Designing a minibinder against a polyhydroxyalkanoic acid system protein

The target is a polyhydroxyalkanoic acid system protein from Candidatus Accumulibacter.

Target sequence: MSDINIRRQHGKTRADARSSAEHMASELKEEFDLDYAWNGDVMRFKRPGLTGELSLDDSEVTLHIHLGFLLFALKPTIEREVHRFFDENFPT

Starting binder: NNSEEEAERKRRAAELVRRIKELARELAGGNEELEKDIAVLLRIIGFKFMSREEFEAKLEALEEARRQ

Backbone model:
Amino acid sequence: MSDINIRRQHGKTRADARSSAEHMASELKEEFDLDYAWNGDVMRFKRPGLTGELSLDDSEVTLHIHLGFLLFALKPTIEREVHRFFDENFPT
Amino acid sequence: NNSEEEAERKRRAAELVRRIKELARELAGGNEELEKDIAVLLRIIGFKFMSREEFEAKLEALEEARRQ
Repeated sequence: MSDINIRRQHGKTRADARSSAEHMASELKEEFDLDYAWNGDVMRFKRPGLTGELSLDDSEVTLHIHLGFLLFALKPTIEREVHRFFDENFPT
Repeated sequence: NNSEEEAERKRRAAELVRRIKELARELAGGNEELEKDIAVLLRIIGFKFMSREEFEAKLEALEEARRQ
């Protein structure tokens, strides 16, 4: 159902993971007008062309992102540029 | 010499943010709202939120899903 789904261990306490997520969301609000709100340990975020949710438990972070039509059409290009950035910053 | 490593990390982070903004502007083609949407997506996916190993694993999963 979601266009992008990420699940992974966060390797922190739940509180530290929540603080990290809040820090990123607040930066995105300031820089790019992201709207977000917490309900318990689930953060929902939105913009006109992008919505999603970030969920935390004691061990994992789960991220589900739904792309609007225009952003979905750009998904392959975005994924290519992410891989390019990743290769430049985290060589393997 | 944590200061030197931190300075290098900040410089790489700033370059990544600059690249993200540049790419978002190029893809948006003058649509300011689309530019912000793209930048948010790139930051969420491409910015290190977790350890390097964790981020690499997620990127590999995204690549595999794309091939389907």

All structures and binding effects here are computed rather than measured, and may be mistaken.

1. With I20Y/K48I, predicted binding is improved. Binder Lys48, on helix 2, has no stable partner, whereas Ile48 lies against Ile6, Arg8, Val61 and Leu63 on the target's strands. On helix 1, Tyr20 simply keeps Ile20's contact with target Phe85. Position 48 is the likelier source of the gain, since a hydrophobic side chain suits that largely nonpolar patch and removes a positive charge near target Arg8. Both replacements enter the running best.

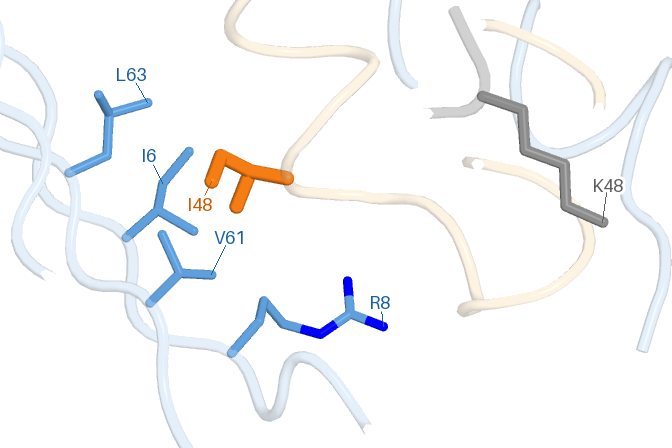
K48I beside target Ile6, Arg8, Val61 and Leu63, with the old binder laid onto the new pose, the old side chain gray, the new one orange and target residues blue. Dashes in these pictures mark polar contacts in a single prediction; the text follows the consensus of the predictions, so the two can differ.

2. G46L ranks higher and is carried forward. Binder Gly46 offers the target nothing, and leucine only grazes target Phe86, while binder Leu41 loses contact with target Leu67. These contacts hardly explain the gain. Leucine favors a helix much more than glycine does, so it may steady helix 2.

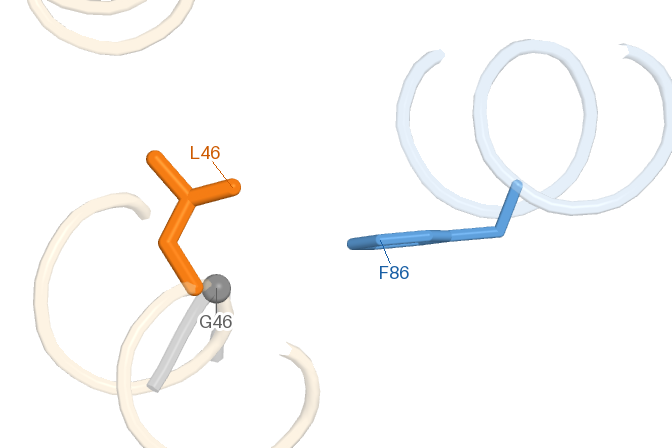
G46L next to target Phe86.

3. The predicted effect of Y20V/K36E is negative, and the pair is dropped. Binder Lys36 on helix 2 pairs with target Asp33. Glu36 pairs with target Arg47 instead, and binder Glu33 loses its salt bridge and backbone hydrogen bond to that arginine. The charge reversal may thus only trade away existing interactions. Val20 regains a contact with target Phe85 that Tyr20 no longer holds, and its contribution cannot be separated.

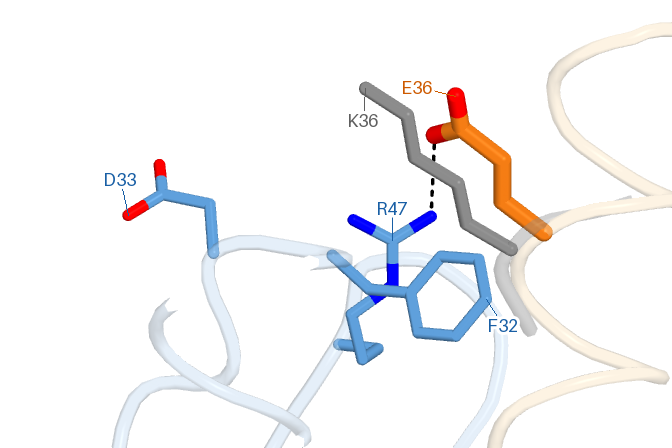
K36E with target Phe32, Asp33 and Arg47.

4. K36I/I38W ranks far lower and is discarded. No reliable pose emerges, so only the old contacts offer clues. Isoleucine cannot reproduce the salt bridge from binder Lys36 to target Asp33, and tryptophan may be too bulky where binder Ile38 meets target Leu71 and Leu74. Either change could be responsible.

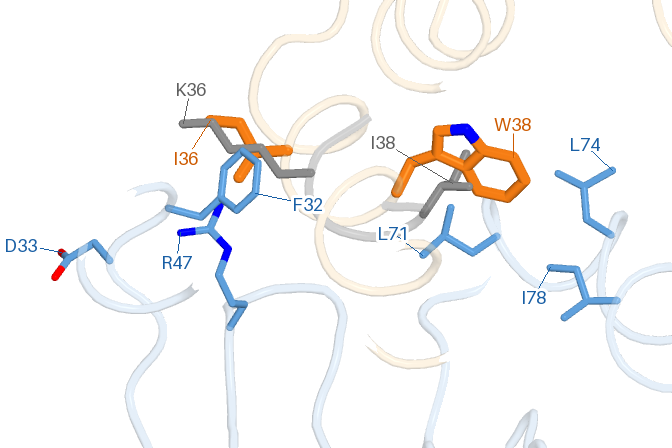
K36I/I38W with target Phe32, Asp33, Arg47, Leu71, Leu74 and Ile78.

5. F47V/E54Y/F55N/K58I leaves predicted binding essentially unchanged, so the running best stays. Binder Phe47 on helix 2 covers target Ser20, Ala21, Met24 and Leu54, of which the smaller valine retains only Met24. On helix 3, previously unengaged positions do a little more: Tyr54 reaches target Phe90 and Asn55 brushes target Lys12, while Ile58 remains free. Gains and losses may cancel.

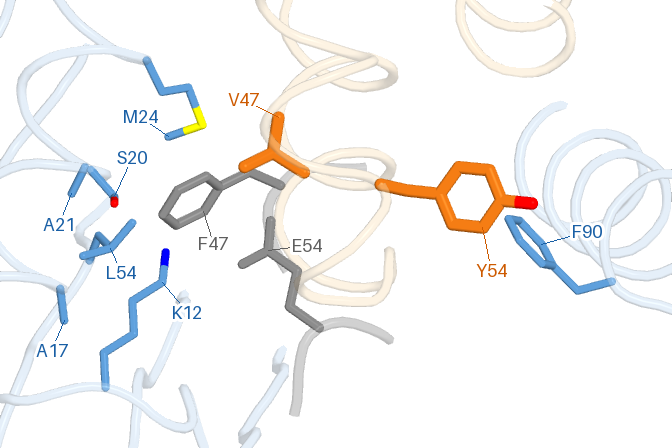
F47V/E54Y with target residues including Ser20, Ala21, Met24, Leu54 and Phe90.

6. L41Y/R52N ranks about level with the running best and is not adopted. Binder Leu41 on helix 2 sits among target Ile4, Leu50, Ile65, Leu71 and Ile78. Tyrosine keeps these neighbors and adds target Leu67, while binder Asn52 finds target Ser20. The hydrophobic pocket apparently has room for a ring, without evident reward.

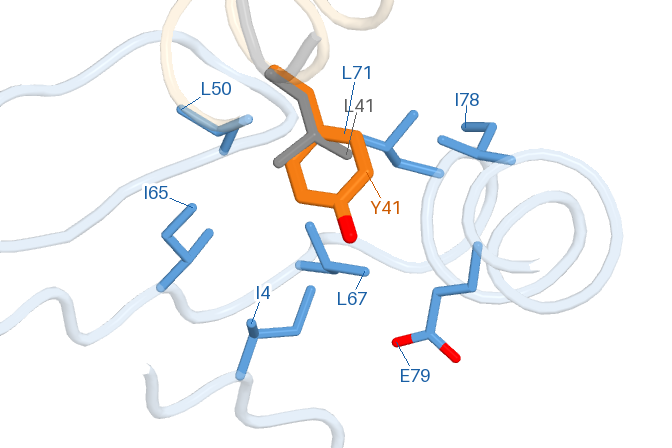
L41Y among target Ile4, Leu50, Ile65, Leu67, Leu71 and Ile78.

7. For L41I, predicted binding is about the same, and leucine stays. Isoleucine branches closer to the backbone and reaches only target Leu50 and Leu71. The pose shifts, bringing binder Leu16 against target Asn89 and binder Leu34 against target Leu71, which may make up for the shallower fit.

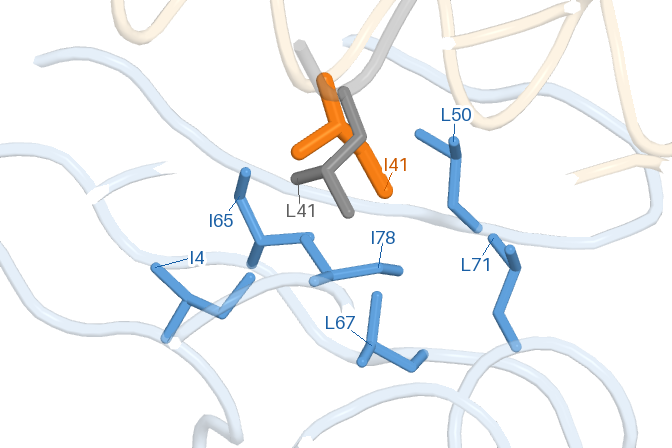
L41I with target Ile4, Leu50, Ile65, Leu67, Leu71 and Ile78.

8. D37E/I38V/R43F/R67S is expected to reduce affinity and is set aside. Binder Asp37 on helix 2 forms a salt bridge with target Arg47 and a hydrogen bond to the backbone of target Gly49. Glutamate makes neither, suggesting that reach matters as well as charge. Val38 loses target Leu74, and Phe43 only skims target Met24 and Leu28, against which Arg43 rests. Position 67 stays out of contact. Several losses could share the cost.

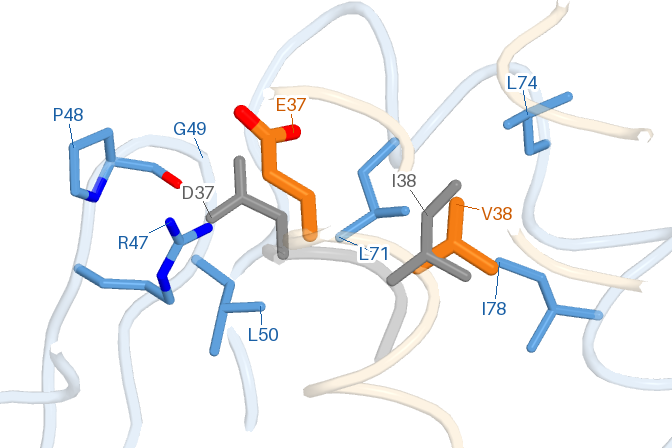
D37E/I38V with target residues including Arg47, Pro48, Gly49, Leu71 and Leu74.

9. The predicted effect of L16M/A39R/S51L/R52E is neutral, and none is kept. Binder Arg39 gains a salt bridge to target Glu31, Glu52 gains one to target Arg8, and Leu51, in a loop, meets target His10, Lys12 and Val61. Met16 exchanges target Phe85 for Phe86 and Phe90. However, binder Lys21 lets go of target Glu31 and Phe32, so the new contacts may partly just replace old ones.

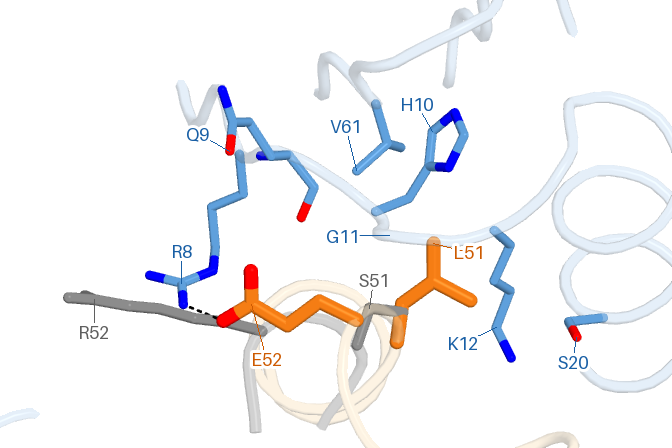
S51L/R52E with target residues including Arg8, His10, Lys12 and Val61.

10. L23I/F47L ranks lower and is rejected. Binder position 23, on helix 1, contacts target Glu81 either way. Leu47 keeps target Met24 but gives up Ser20, Ala21 and Leu54, so the aromatic ring may cover this surface better. Valine loses the same contacts in trial 5 with no net penalty, so either its companions compensate or Ile23, a poorer helix former, matters here.

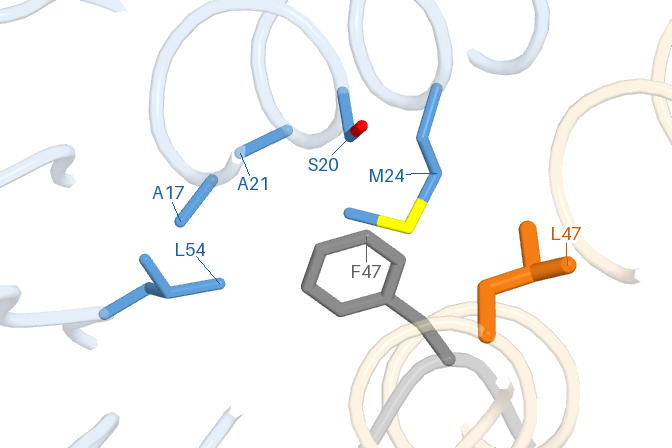
F47L with target Ala17, Ser20, Ala21, Met24 and Leu54.

11. With L27A/E33M/D37I/Q68M, predicted binding is greatly reduced, and the running best stands. Binder Glu33 and Asp37 both pair with target Arg47. Their nonpolar successors lean on target Leu71 but cannot balance that charge, and binder Lys36 ends up close to the like-charged arginine. The pose shifts, Ala27 meets target Glu81, and Met68 touches nothing. Losing the acidic pair is the most plausible cause.

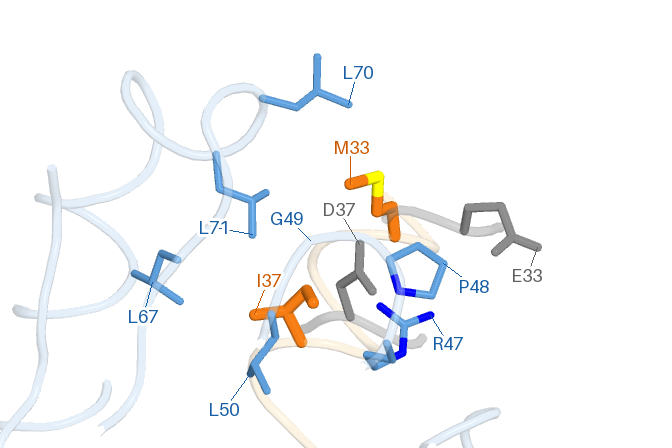
E33M/D37I with target residues including Arg47, Gly49, Leu50 and Leu71.

12. K21M/V40A has a negative predicted effect and is not retained. Binder Val40 on helix 2 fits against target Leu28, Phe32 and Leu50, which alanine can scarcely reach, so it may leave a gap. Met21 keeps target Phe32 but loses Lys21's salt bridge to target Glu31. That bridge also disappears in trial 9 without net harm, which points tentatively to position 40.

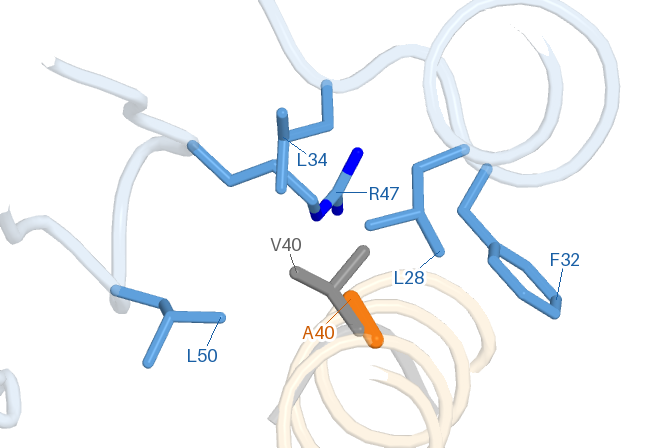
V40A with target Leu28, Phe32, Leu34, Arg47 and Leu50.

13. Predicted binding is practically unchanged by R67L/Q68V, and the running best is kept. Both positions lie at the binder's C-terminus, with no lasting target contact before or after. Hydrophobic side chains presumably gain little where there is nothing to bury them against.

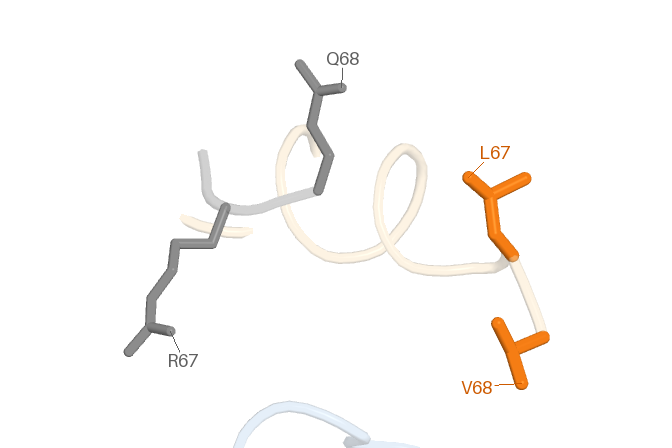
R67L/Q68V, with the old binder laid onto the new pose and no target residue near enough to draw.

14. V40T/K58F ranks far higher and becomes the running best. Threonine is close to valine in size but carries a hydroxyl. Binder Thr40 keeps target Leu50 and trades Leu28 and Phe32 for Arg47, a partly polar setting that may suit it. Phe58, like the lysine before it, has no steady target partner, so any benefit would be indirect. Elsewhere, binder Leu16 gains target Phe90 and binder Arg19 pairs with target Glu88, while binder Lys21 disengages. The contacts do not explain so large a gain, and neither replacement can be credited alone.

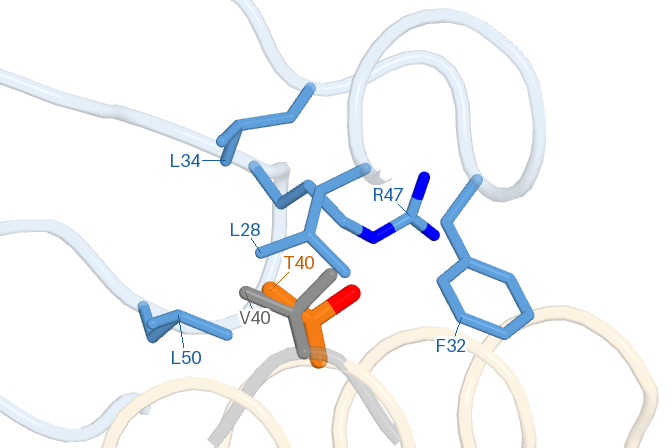
V40T with target Leu28, Phe32, Leu34, Arg47 and Leu50.

15. S3P/E15R/Y20I/F49Y is expected to enhance affinity, and the whole set is carried forward. Binder Glu15 on helix 1 has no partner, whereas the longer Arg15 hydrogen-bonds to target Asn89, and its charge should suit this acidic target helix. Binder Arg19 switches from target Glu88 to Glu81. Tyr49 keeps the contacts of Phe49 with target Ile6, Arg8 and Phe86, the restored Ile20 grazes target Phe85, and Pro3 makes no contact. Arg15 is a reasonable but untested explanation.

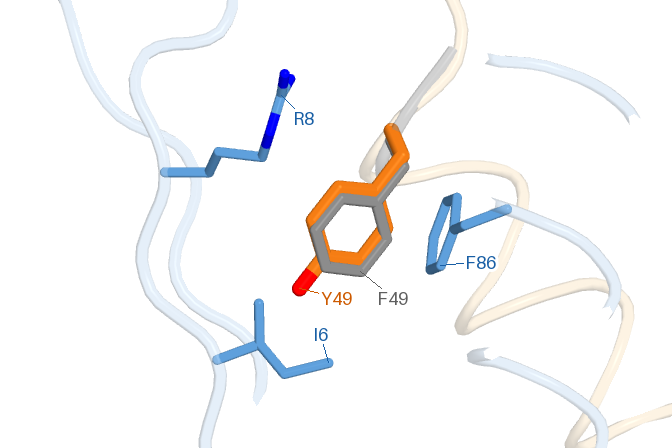
F49Y with target Ile6, Arg8 and Phe86.

16. I45M makes no appreciable difference to predicted binding and is passed over. Binder Ile45 on helix 2 rests on target Val82. The longer methionine also reaches target Ile4, but binder Leu46 loses target Phe86, so the exchange may be an even one.

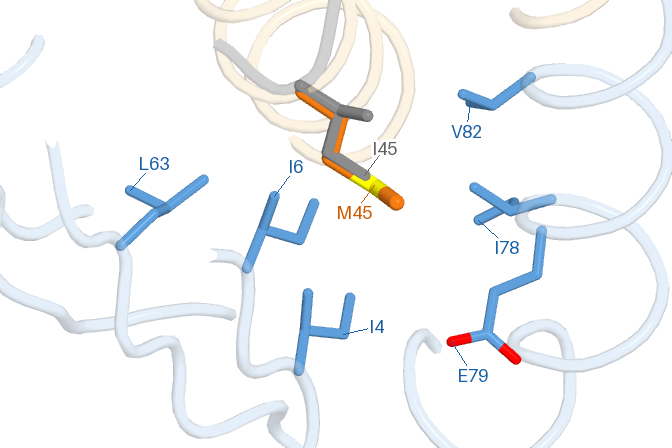
I45M with target residues including Ile4 and Val82.

17. The predicted effect of D37V/I45F is strongly negative, so both are discarded. Binder Phe45 spreads beyond target Val82 to Ile4, Ile6, Leu63 and Phe86. Val37 lies on target Gly49, Leu50 and Leu71, but gives up Asp37's salt bridge to Arg47 and hydrogen bond to Gly49. Binder Arg19 and Leu23 also leave target Glu81. As in trials 8 and 11, removing Asp37 accompanies a decline, although crowding by the new ring could contribute.

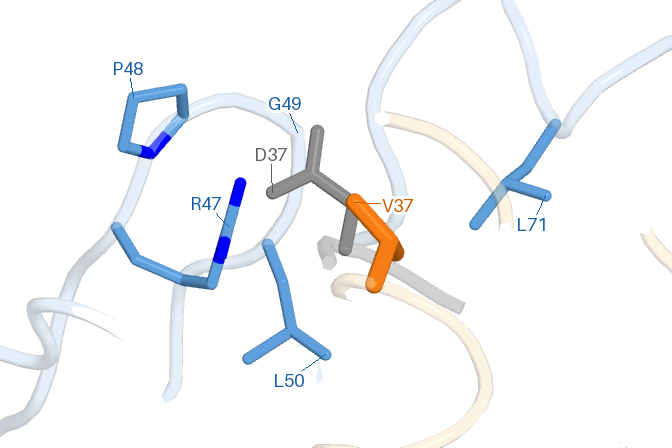
D37V with target Arg47, Pro48, Gly49, Leu50 and Leu71.

18. L62F ranks far lower, and leucine is retained. Binder Leu62 on helix 3 only brushes target Glu31, whereas phenylalanine presses against it. Binder Arg43 loses its salt bridge to that glutamate, and binder Phe55 leaves target His23. The ring probably crowds a charged site and disturbs helix 3, and as the sole replacement it accounts for the drop.

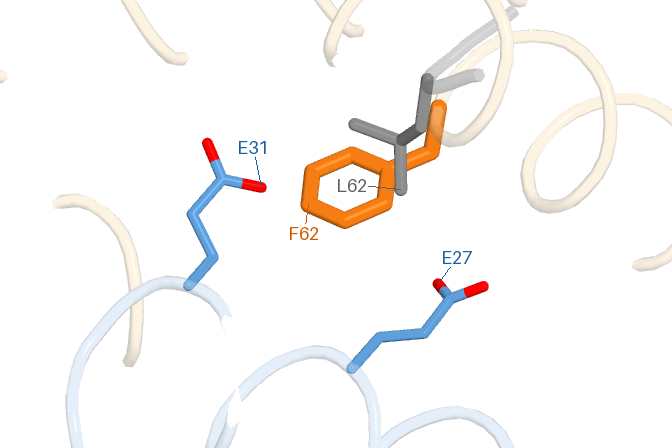
L62F beside target Glu27 and Glu31.

19. L41M/E54K is expected to reduce affinity sharply and is not taken up. Binder Met41 keeps target Leu71 and Ile78 and gains Leu50, but loses Ile4, Ile65 and Leu67. Lys54 stays on target Phe90, as Glu54 does, while binder Phe55 loses target Ser20 and His23 and binder Ile48 loses its backbone hydrogen bond to target Arg8. Since isoleucine at 41 sheds contacts harmlessly in trial 7, poorer pocket filling is a doubtful sole cause; the charge reversal on helix 3 may matter too.

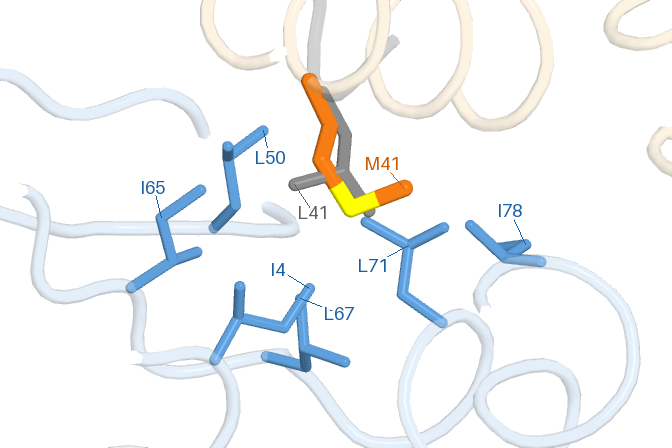
L41M with target Ile4, Leu50, Ile65, Leu67, Leu71 and Ile78.

The best design overall comes from trial 15. It differs from the start by S3P/E15R/V40T/G46L/K48I/F49Y/K58F, ranks far higher, and has a confidently predicted interface.

Final binder: NNPEEEAERKRRAARLVRRIKELARELAGGNEELEKDIATLLRIILFIYMSREEFEAFLEALEEARRQ

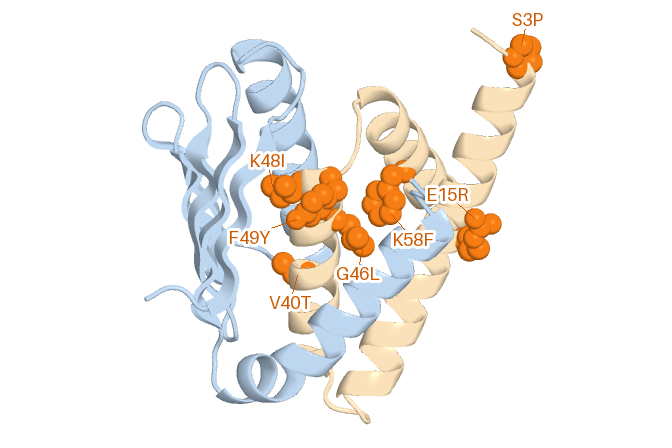
The final complex, with the target pale blue, the binder pale orange and side chains that differ from the start as orange spheres.

For this target, the predictions favor a binder whose helix 2 lays hydrophobic side chains between the target's strands and helices. Binder Ile38 meets target Leu71 and Leu74, Leu41 occupies the pocket around Ile65 and Ile78, and Ile44 and Ile45 cover Phe45 and Val82. Further along, binder Phe47 lies on target Met24, and Ile48 and Tyr49 sit by Arg8. Positions 41 and 45 tolerate some nonpolar alternatives without gain. Leucine is preferred to glycine at 46, and the best design has threonine at 40.

Around this core, the predictions favor matched charges and hydrogen bonds: binder Glu33 and Asp37 at target Arg47, with Lys36 retained alongside; binder Arg43 and Arg66 at target Glu31; and binder Arg15 and Arg19 at target Asn89 and Glu81. They disfavor phenylalanine at binder position 62. On the weaker evidence of combined replacements, they also disfavor removing Asp37, replacing Lys36 or Ile38, shrinking position 40 to alanine, and pairing Met41 with Lys54. Added contacts that merely displace existing ones bring little predicted benefit.